# A nanobody against a DUF5659 domain protein from Blautia

The starting design was a 120-residue nanobody, modelled with all three CDR loops against a largely helical face of its target, a DUF5659 domain-containing protein from Blautia.

Target: MQKKFQKAGLIKMNDLKLNKELYKYEDIILVTKVFSHLALIEVEEDNNYWKCRFKNCRYNTEQTELEFENYLIDYINSKGRKNDHL

Starting nanobody: QVQLQESGGGLVQPGGSLRLSCTASESLFFILIMGWYRQISGKERELVARIFDYDDETDYSDSVKGRFTITRDNTKNTVYLQMNSLKRGDTAVYYCNARVFGRARSQDIWGQGTQVTVSS

Folding the sequences together gives this model.
Amino acid sequence: MQKKFQKAGLIKMNDLKLNKELYKYEDIILVTKVFSHLALIEVEEDNNYWKCRFKNCRYNTEQTELEFENYLIDYINSKGRKNDHL
Amino acid sequence: QVQLQESGGGLVQPGGSLRLSCTASESLFFILIMGWYRQISGKERELVARIFDYDDETDYSDSVKGRFTITRDNTKNTVYLQMNSLKRGDTAVYYCNARVFGRARSQDIWGQGTQVTVSS
């Protein structure tokens, strides 16, 4: 009884799912480096998504995921803005 | 305690140059993005230039591309804005900004602002 439930009762980690059509792996990996002081971020490939698992978050996990995605969006937009000017 | 310390503003003639600097306090933790915004009288505050952590990716407004350059020092606590070929339309209050994450939330930290006046 106790052995069965110890793993299930511990910590549940949330995954951040990033649509492969919108996000490139290279950009995601770069941003994991930016956030390396805030969390251990493991990136896993799925059929349609890059799944980012946030471990050992220094602060609130959900807020860290939100800021990670916000940073990633800002970063991608900055690079696209350069390419829009000819 | 001053969280962002700005310097370098002033009065300059059209075609002249100025260099702004902004140093983040060591008490700021996890600075993600630093940059400069400006407020032209009667207008909303607008991005001028910003620099991202890690790879120093830069982002410039169209109005300053080719004339302004943002850089960061080796310690990553200080950013510079080199402003060349200044025009009367560059007259504004320039604010340093730092996007920081810590204590459970991200937030924007703003400097006090420094006046840049381009006038003959």
């Amino acid at each position: 009884m106790q052995k069965k439930f110890q793993k299930a009762g511990l910590i549940k980690m949330n995954d951040l799912k990033l649509n492969k059509e919108l996000y490139k792996y290279e950009d995601i990996i770069l941003v994991t480096k930016v956030f390396s002081h805030l969390a251990l971020i493991e990136v896993e490939e799925d059929n349609n998504y890059w799944k980012c698992r946030f471990k050992n978050c220094r602060y609130n996990t959900e807020q860290t995921e939100l800021e990670f995605e916000n940073y990633l969006i800002d970063y991608i937009n900055s690079k696209g803005r350069k390419n829009d000017h000819l | 305690q001053v969280q962002l310390q700005e310097s370098g503003g002033g009065l300059v003639q059209p075609g002249g140059s100025l260099r702004l600097s902004c140093t983040a306090s060591e008490s700021l933790f996890f600075i993600l993005i630093m940059g400069w915004y400006r407020q032209i009288s009667g207008k909303e505050r607008e991005l001028v230039a910003r620099i991202f952590d890690y790879d120093d990716e830069t982002d410039y407004s169209d109005s300053v591309k080719g004339r302004f350059t943002i850089t960061r020092d080796n310690t990553k606590n200080t950013v510079y804005l080199q402003m060349n070929s200044l025009k009367r339309g560059d007259t504004a209050v320039y604010y340093c900004n730092a996007r920081v994450f810590g204590r459970a939330r991200s937030q924007d930290i703003w400097g006090q602002g420094t006046q840049v006046t381009v006038s003959s």

Numbering is sequential along each chain, not an antibody scheme. All structures and outcomes here are model predictions, and experiments might show otherwise.

The binder's CDR1 lay against the target's F35, H37, L38 and Y71. CDR2 followed the helical stretch from Y71 to K82, while CDR3 sat by Y59, Q63 and E67. Each variant was built on the current lead, initially this design, and compared with it. Mutations always refer to the binder.

## Around target E67 and Y71

The first variant, G102D+S106Y, altered CDR3, where G102 grazed target Y59 and S106 hydrogen-bonded to E67. From what the model said, it likely diminished binding greatly. No reliable pose emerged, so any reason is a guess: an aspartate may have been unwelcome near E67, or tyrosine may not have fitted.

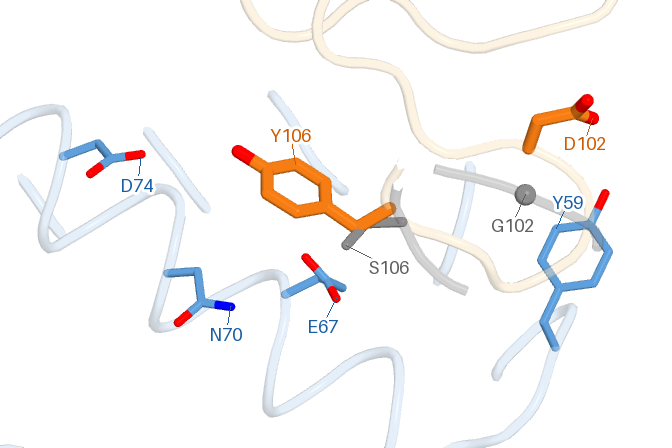
G102D+S106Y near Y59, E67, N70 and D74, with old side chains gray, new ones orange and target residues blue. Throughout, dashed lines are the polar contacts of just the one model drawn; some don't hold up in repeat predictions, and the text doesn't count them.

L32F+I33L+D55Y+R99K spanned all three loops. Binder L32 had rested on target F35, E67 and Y71, and I33 on Y71; D55 had hydrogen-bonded to Y75, and R99 had formed a salt bridge with E67. This binder was predicted to underperform the current lead badly, and could not be placed with confidence. Even conservative substitutions change shape and reach, though none could be blamed individually.

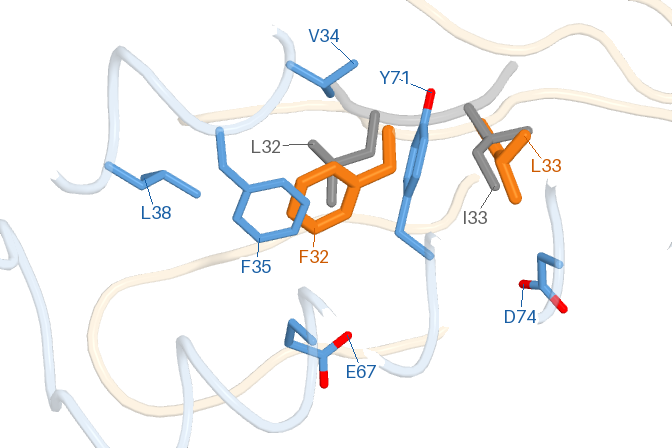
L32F+I33L beside target F35, E67 and Y71.

D59T+G102L replaced a CDR2 aspartate that touched target S78 and paired with R81, along with the glycine near Y59. The swap was expected to leave a weaker binder. T59 hydrogen-bonded to S78 but lacked the salt bridge, and L102 found no lasting partner. The missing charge plausibly mattered, although binder L32 also slipped off F35 and E67.

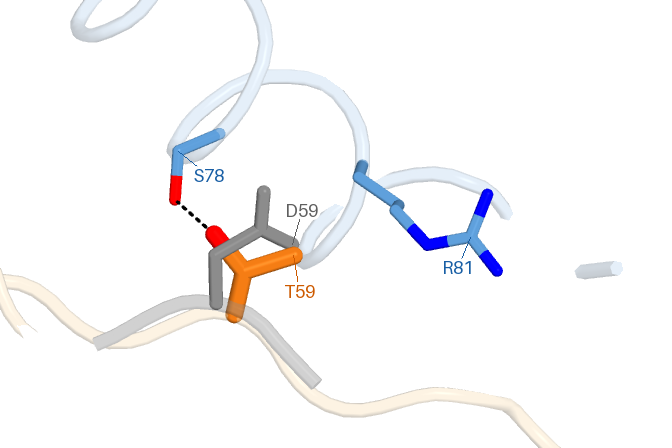
D59T beside target S78 and R81.

F52L+F101L shortened two broadly engaged side chains. F52 in CDR2 had covered target Y71, D74, Y75 and S78, and F101 in CDR3 had covered L38, Y59, Q63, T64 and E67. The change sharply decreased predicted affinity and left no dependable pose. Leucine is hydrophobic too, but probably could not replace a broad, flat ring at one or both sites.

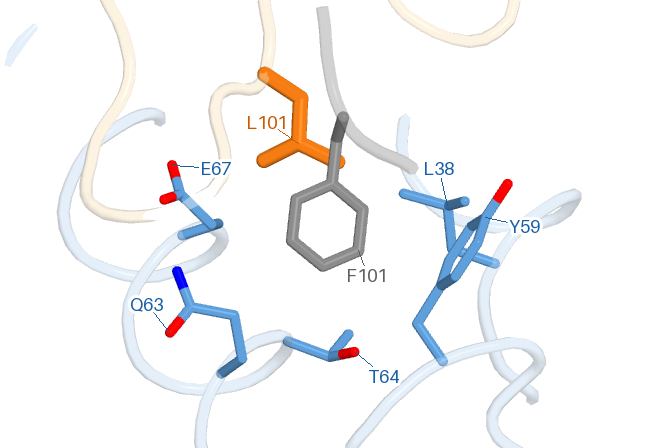
F101L among target L38, Y59, Q63, T64 and E67.

## The flanks of the site

In F30L+D53E+T58E+R105S, binder F30 had leaned on target H37, L38, R58 and Y59. D53 had touched V34 and made a backbone hydrogen bond to Y71, T58 had bonded to S78 and K82, and R105 had brushed Q63. The model indicated much poorer binding, with no convincing placement. The contacts could not say which mutation was responsible.

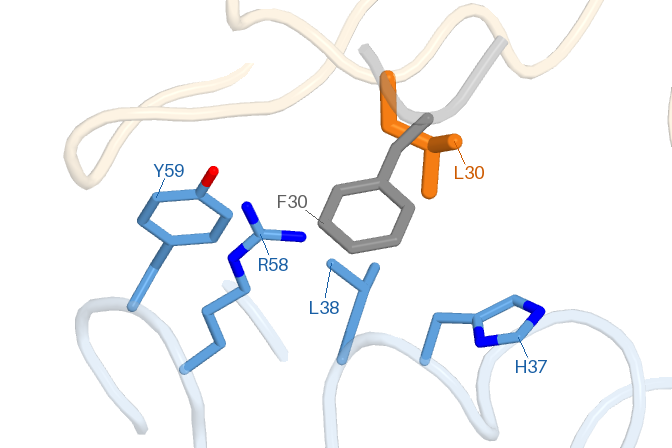
F30L near target H37, L38, R58 and Y59.

E57W+S106P replaced a CDR2 glutamate that lay on target Y75 and K79 and paired with K82, plus the serine bonded to E67. The variant was predicted to fall far below the current lead, and its pose was unresolved. Tryptophan may have been too bulky, or proline may have bent CDR3 unfavorably.

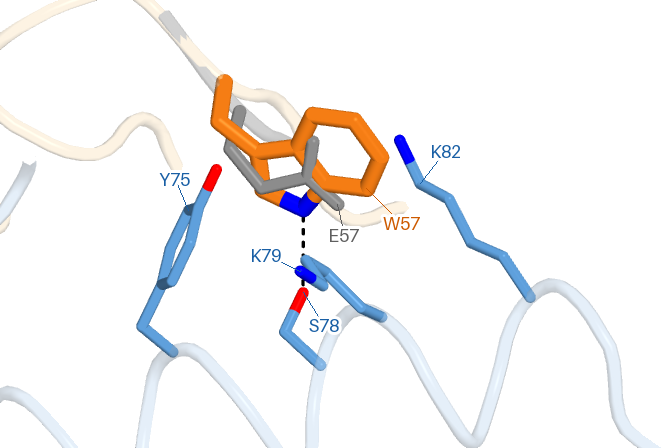
E57W beside target Y75, S78, K79 and K82.

L32D+D59V added a charge where leucine had met target F35, E67 and Y71, and removed the one paired with R81. A far weaker binder was expected, and the model settled on no pose. Burying a carboxylate between aromatic rings, next to a glutamate, would probably be costly, as might losing the salt bridge.

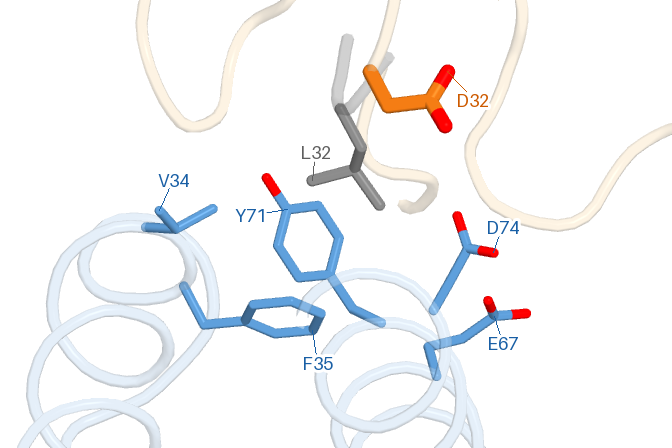
L32D among target V34, F35, E67 and Y71.

Y54A+E57L changed two CDR2 residues: Y54 had rested on target L30 and K33, and E57 on Y75 and K79, with its salt bridge to K82. Predicted affinity increased, and this became the current lead. A54 tucked against L30, Y71 and Y75, its backbone bonding to Y71, while L57 lay across Y75, S78 and K79. A small residue may have let the loop sit closer, and leucine likely suited the tyrosine ring and the lysine's hydrocarbon stem.

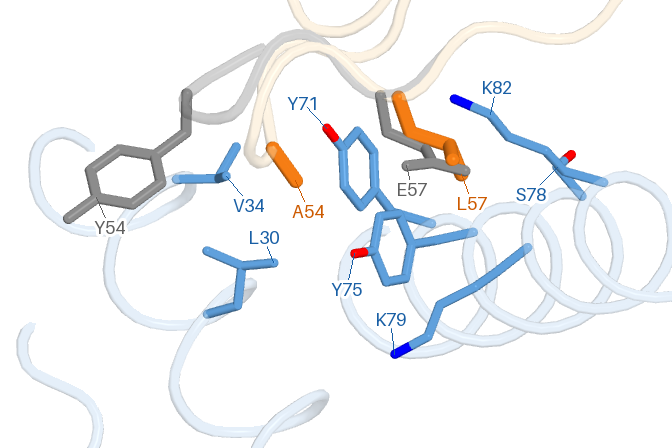
Y54A+E57L near target L30, Y71, Y75, K79 and K82.

F30N+D53V removed the CDR1 ring lying on target H37, L38, R58 and Y59, and an aspartate whose backbone bonded to Y71. According to the model, it likely enhanced binding greatly, and both mutations were carried forward. N30 had no steady partner and V53 kept the backbone bond, while binder L32 gained its own to Y71 and R103 reached Y59. Shedding a charge near hydrophobic V34 may have helped, or CDR1 may have settled better without the ring.

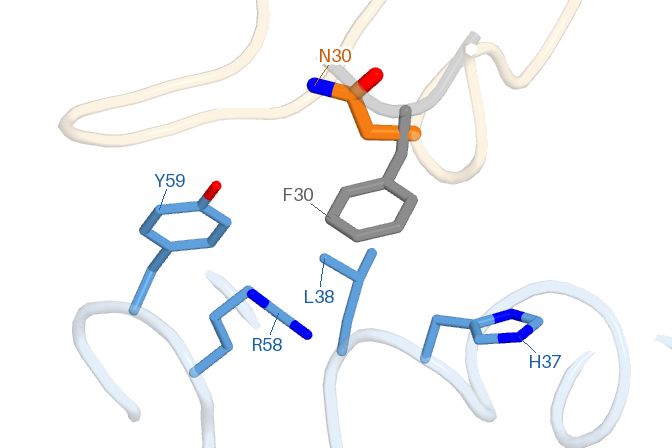
F30N near target H37, L38, R58 and Y59.

## Along the helix from target Y71 to K82

L57F+D59G enlarged the leucine on target Y75, S78 and K79 and removed the side chain bonded to S78 and R81. It was predicted to underperform the current lead. F57 kept S78 and K79 but lost Y75, and G59 held nothing steadily. Either loss could explain the result; every variant replacing D59 had fared worse, though always with another mutation.

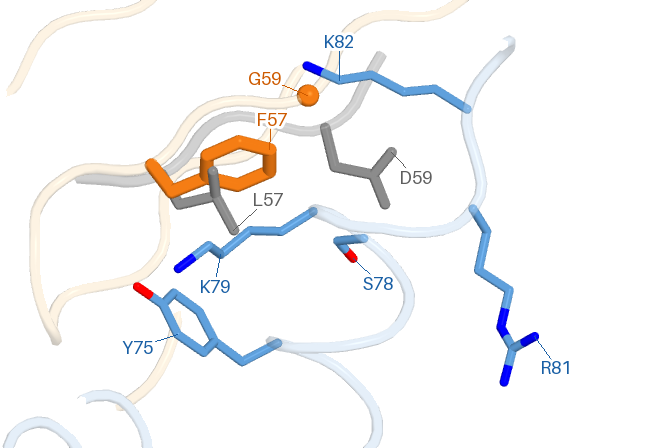
L57F+D59G along target Y75, S78, K79 and R81.

A54N+R103H replaced the alanine nestled against target L30 and Y71 and the CDR3 arginine resting on Y59. The expected result was a weaker binder. N54 touched V34 instead, H103 lost Y59, and the backbone bonds to Y71 from binder positions 32, 53 and 54 all disappeared. That suggested the larger, polar asparagine had pushed the loops out of register.

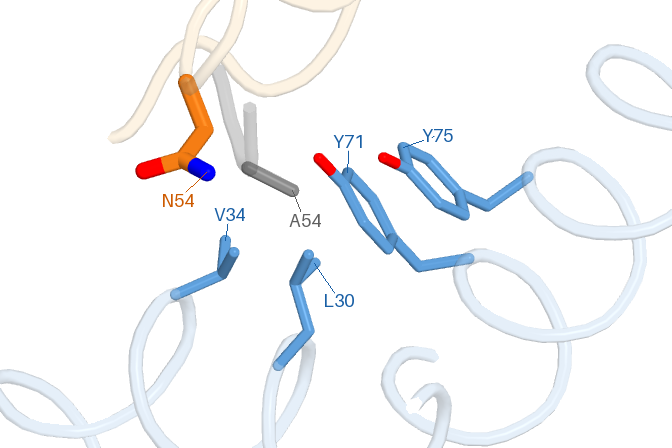
A54N near target L30, V34, Y71 and Y75.

F52Y+G102L added a hydroxyl to the ring covering target Y71, D74, Y75 and S78, and a side chain to the glycine by Y59. Computed affinity decreased. Y52 kept its packing and even hydrogen-bonded to D74 and S78, while L102 only skimmed Y59, which binder R103 no longer touched. New hydrogen bonds need not repay the cost of stripping water from polar groups, but L102 could equally have been at fault.

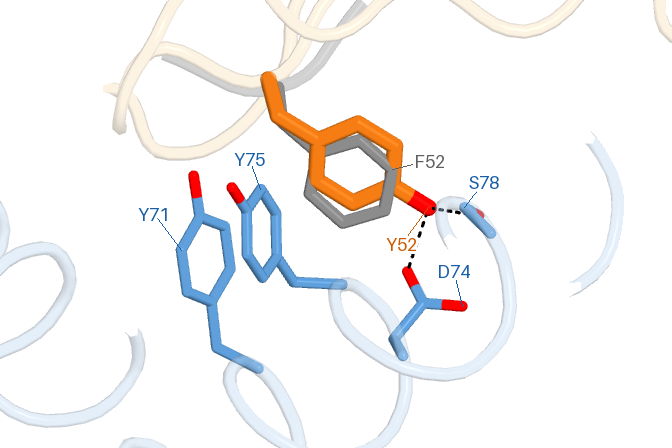
F52Y against target Y71, D74, Y75 and S78.

L32V+R99N shortened the leucine on target F35, E67 and Y71 and the arginine now bridging E67 and D74. The model suggested diminished binding. V32 touched V34 and Y71 but no longer F35 or E67, N99 had no stable contact, and binder F101 lost Y59 and Q63. Both replacements were probably too short to do the same work.

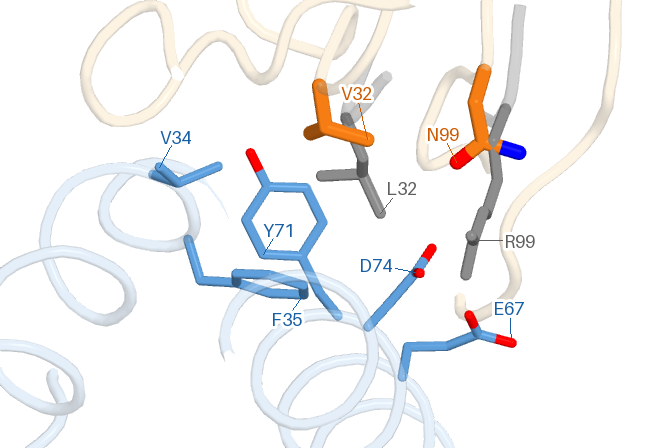
L32V+R99N near target V34, F35, E67, Y71 and D74.

D55I+L57F made CDR2 more hydrophobic. D55 had touched target L30 and hydrogen-bonded to Y75, and L57 had lain on Y75, S78 and K79. The variant was predicted to trail the current lead. I55 kept the packing without the hydrogen bond, and F57 extended to K82, but binder L32 and V53 lost their backbone bonds to Y71. The added bulk seemingly disturbed the close fit.

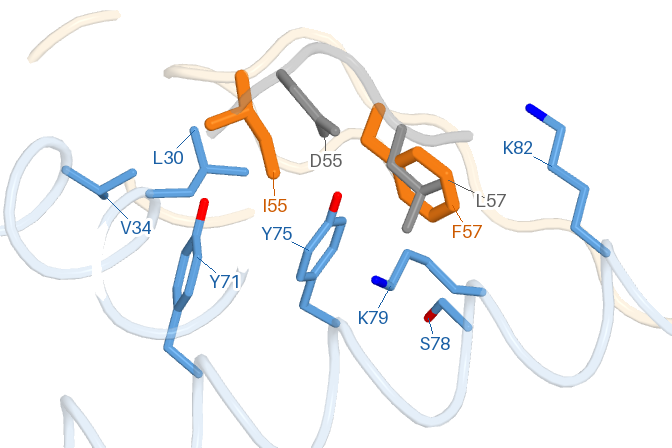
D55I+L57F near target L30, Y71, Y75, K79 and K82.

## Target E67, D74 and their surroundings

T58M+R99H replaced a threonine that now only brushed target K82 and the arginine paired with E67 and D74. The swap was expected to leave a roughly equal binder, and the current lead was retained. M58 remained peripheral, and H99 hydrogen-bonded to E67. The salt bridges thus looked dispensable, perhaps provided that some polar link remained.

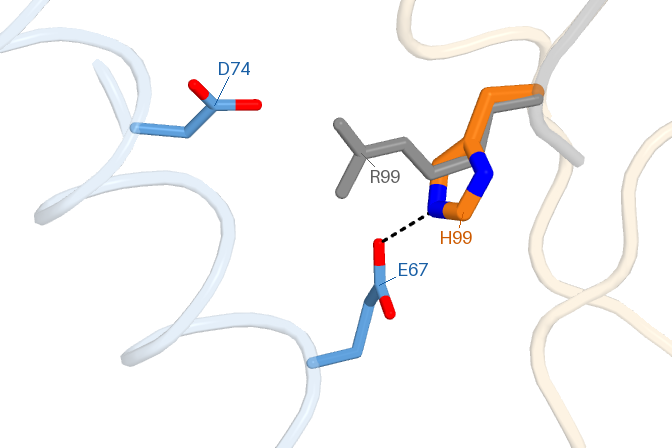
R99H beside target E67 and D74.

L32D+F52Y altered two residues that flanked target Y71, with L32 also touching F35 and E67, and F52 also D74, Y75 and S78. Predicted affinity dropped steeply, and no trustworthy pose was found. Y52 had allowed a pose before, whereas neither variant with D32 had one, making the buried charge the likelier cause.

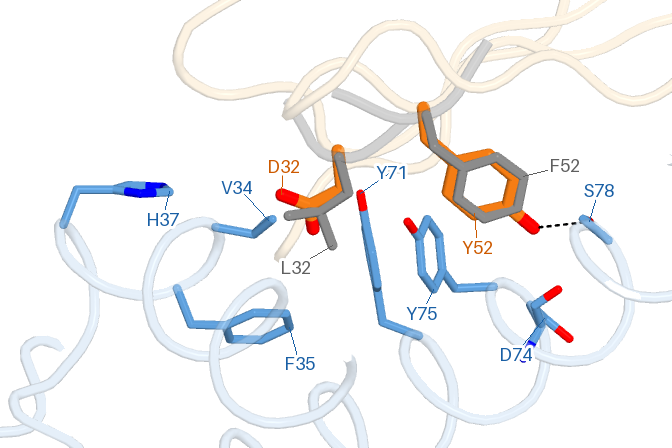
L32D+F52Y near target F35, Y71, D74 and Y75.

L57D+S106K put charges in place of the leucine on target Y75, S78 and K79 and the serine bonded to E67. From what the model said, binding likely suffered greatly. The nanobody shifted: D57 paired with K79 and K82, K106 only grazed D74, and binder L32 lost F35, E67 and its backbone bond to Y71. The new salt bridges apparently could not make up for the disrupted center.

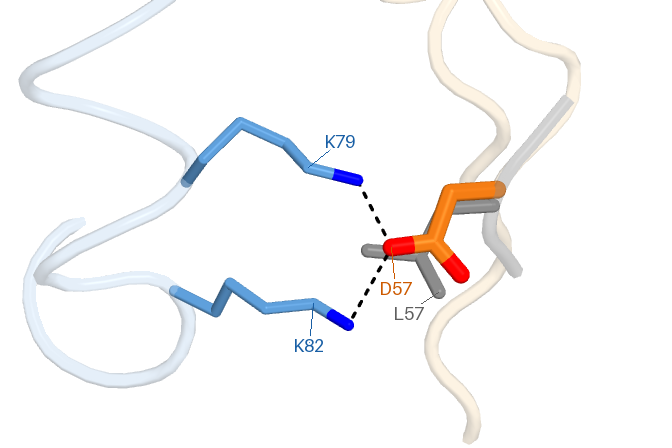
L57D by target K79 and K82, with the old binder laid onto the new pose.

G102M+R103G+A104G+S106R rebuilt the CDR3 tip. G102 had skimmed target Y59, R103 had rested on it, A104 had brushed Q63, and S106 had hydrogen-bonded to E67. This binder was predicted to outperform the current lead and replaced it. G103 made a backbone hydrogen bond to Y59, R106 lay against E67 without a salt bridge, and M102 and G104 made only glancing contact. The glycines may have freed the backbone to approach Y59, though no mutation was tested alone.

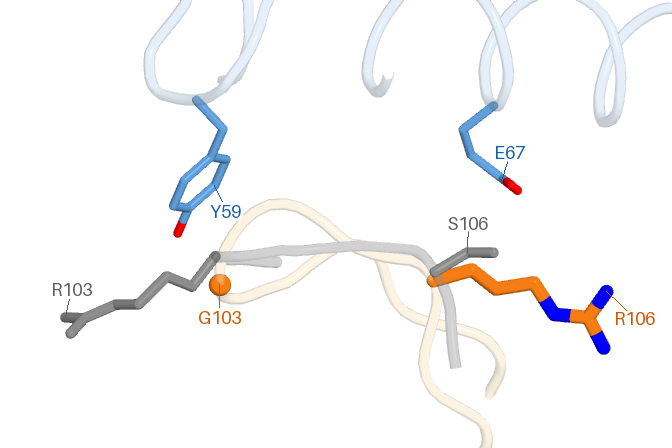
R103G+S106R beside target Y59 and E67.

## The interface as a whole

That variant was the best overall, with a confidently modelled interface and far better predicted binding than the start. It carried F30N+D53V+Y54A+E57L+G102M+R103G+A104G+S106R.

Final nanobody: QVQLQESGGGLVQPGGSLRLSCTASESLFNILIMGWYRQISGKERELVARIFVADDLTDYSDSVKGRFTITRDNTKNTVYLQMNSLKRGDTAVYYCNARVFMGGRRQDIWGQGTQVTVSS

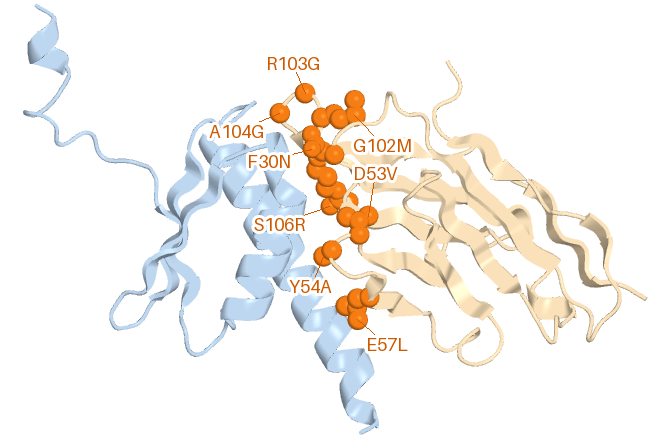
The final complex, with the target pale blue, the binder pale orange and side chains that differ from the start as orange spheres.

The predictions favored a close fit around target Y71, with leucine at binder position 32, phenylalanine at 52, and backbone hydrogen bonds from 32, 53 and 54. Valine suited 53 and alanine 54. Phenylalanine at 101 covered the patch between target L38 and E67, and leucine at 57 lay on Y75 and K79. Aspartates at binder 55 and 59 served target Y75 and R81. Position 99 accepted arginine or histidine near E67 and D74, position 30 needed no ring, and the CDR3 tip did well with glycines at 103 and 104 alongside M102 and R106.

Since mutations always came in groups, these preferences are inferences. The predictions argued against charge or a change of size at binder 32, aromatic bulk or aspartate at 57, shrinking both rings at 52 and 101, and giving up D59. Above all, they disfavored gaining peripheral contacts at the expense of the fit around target Y71.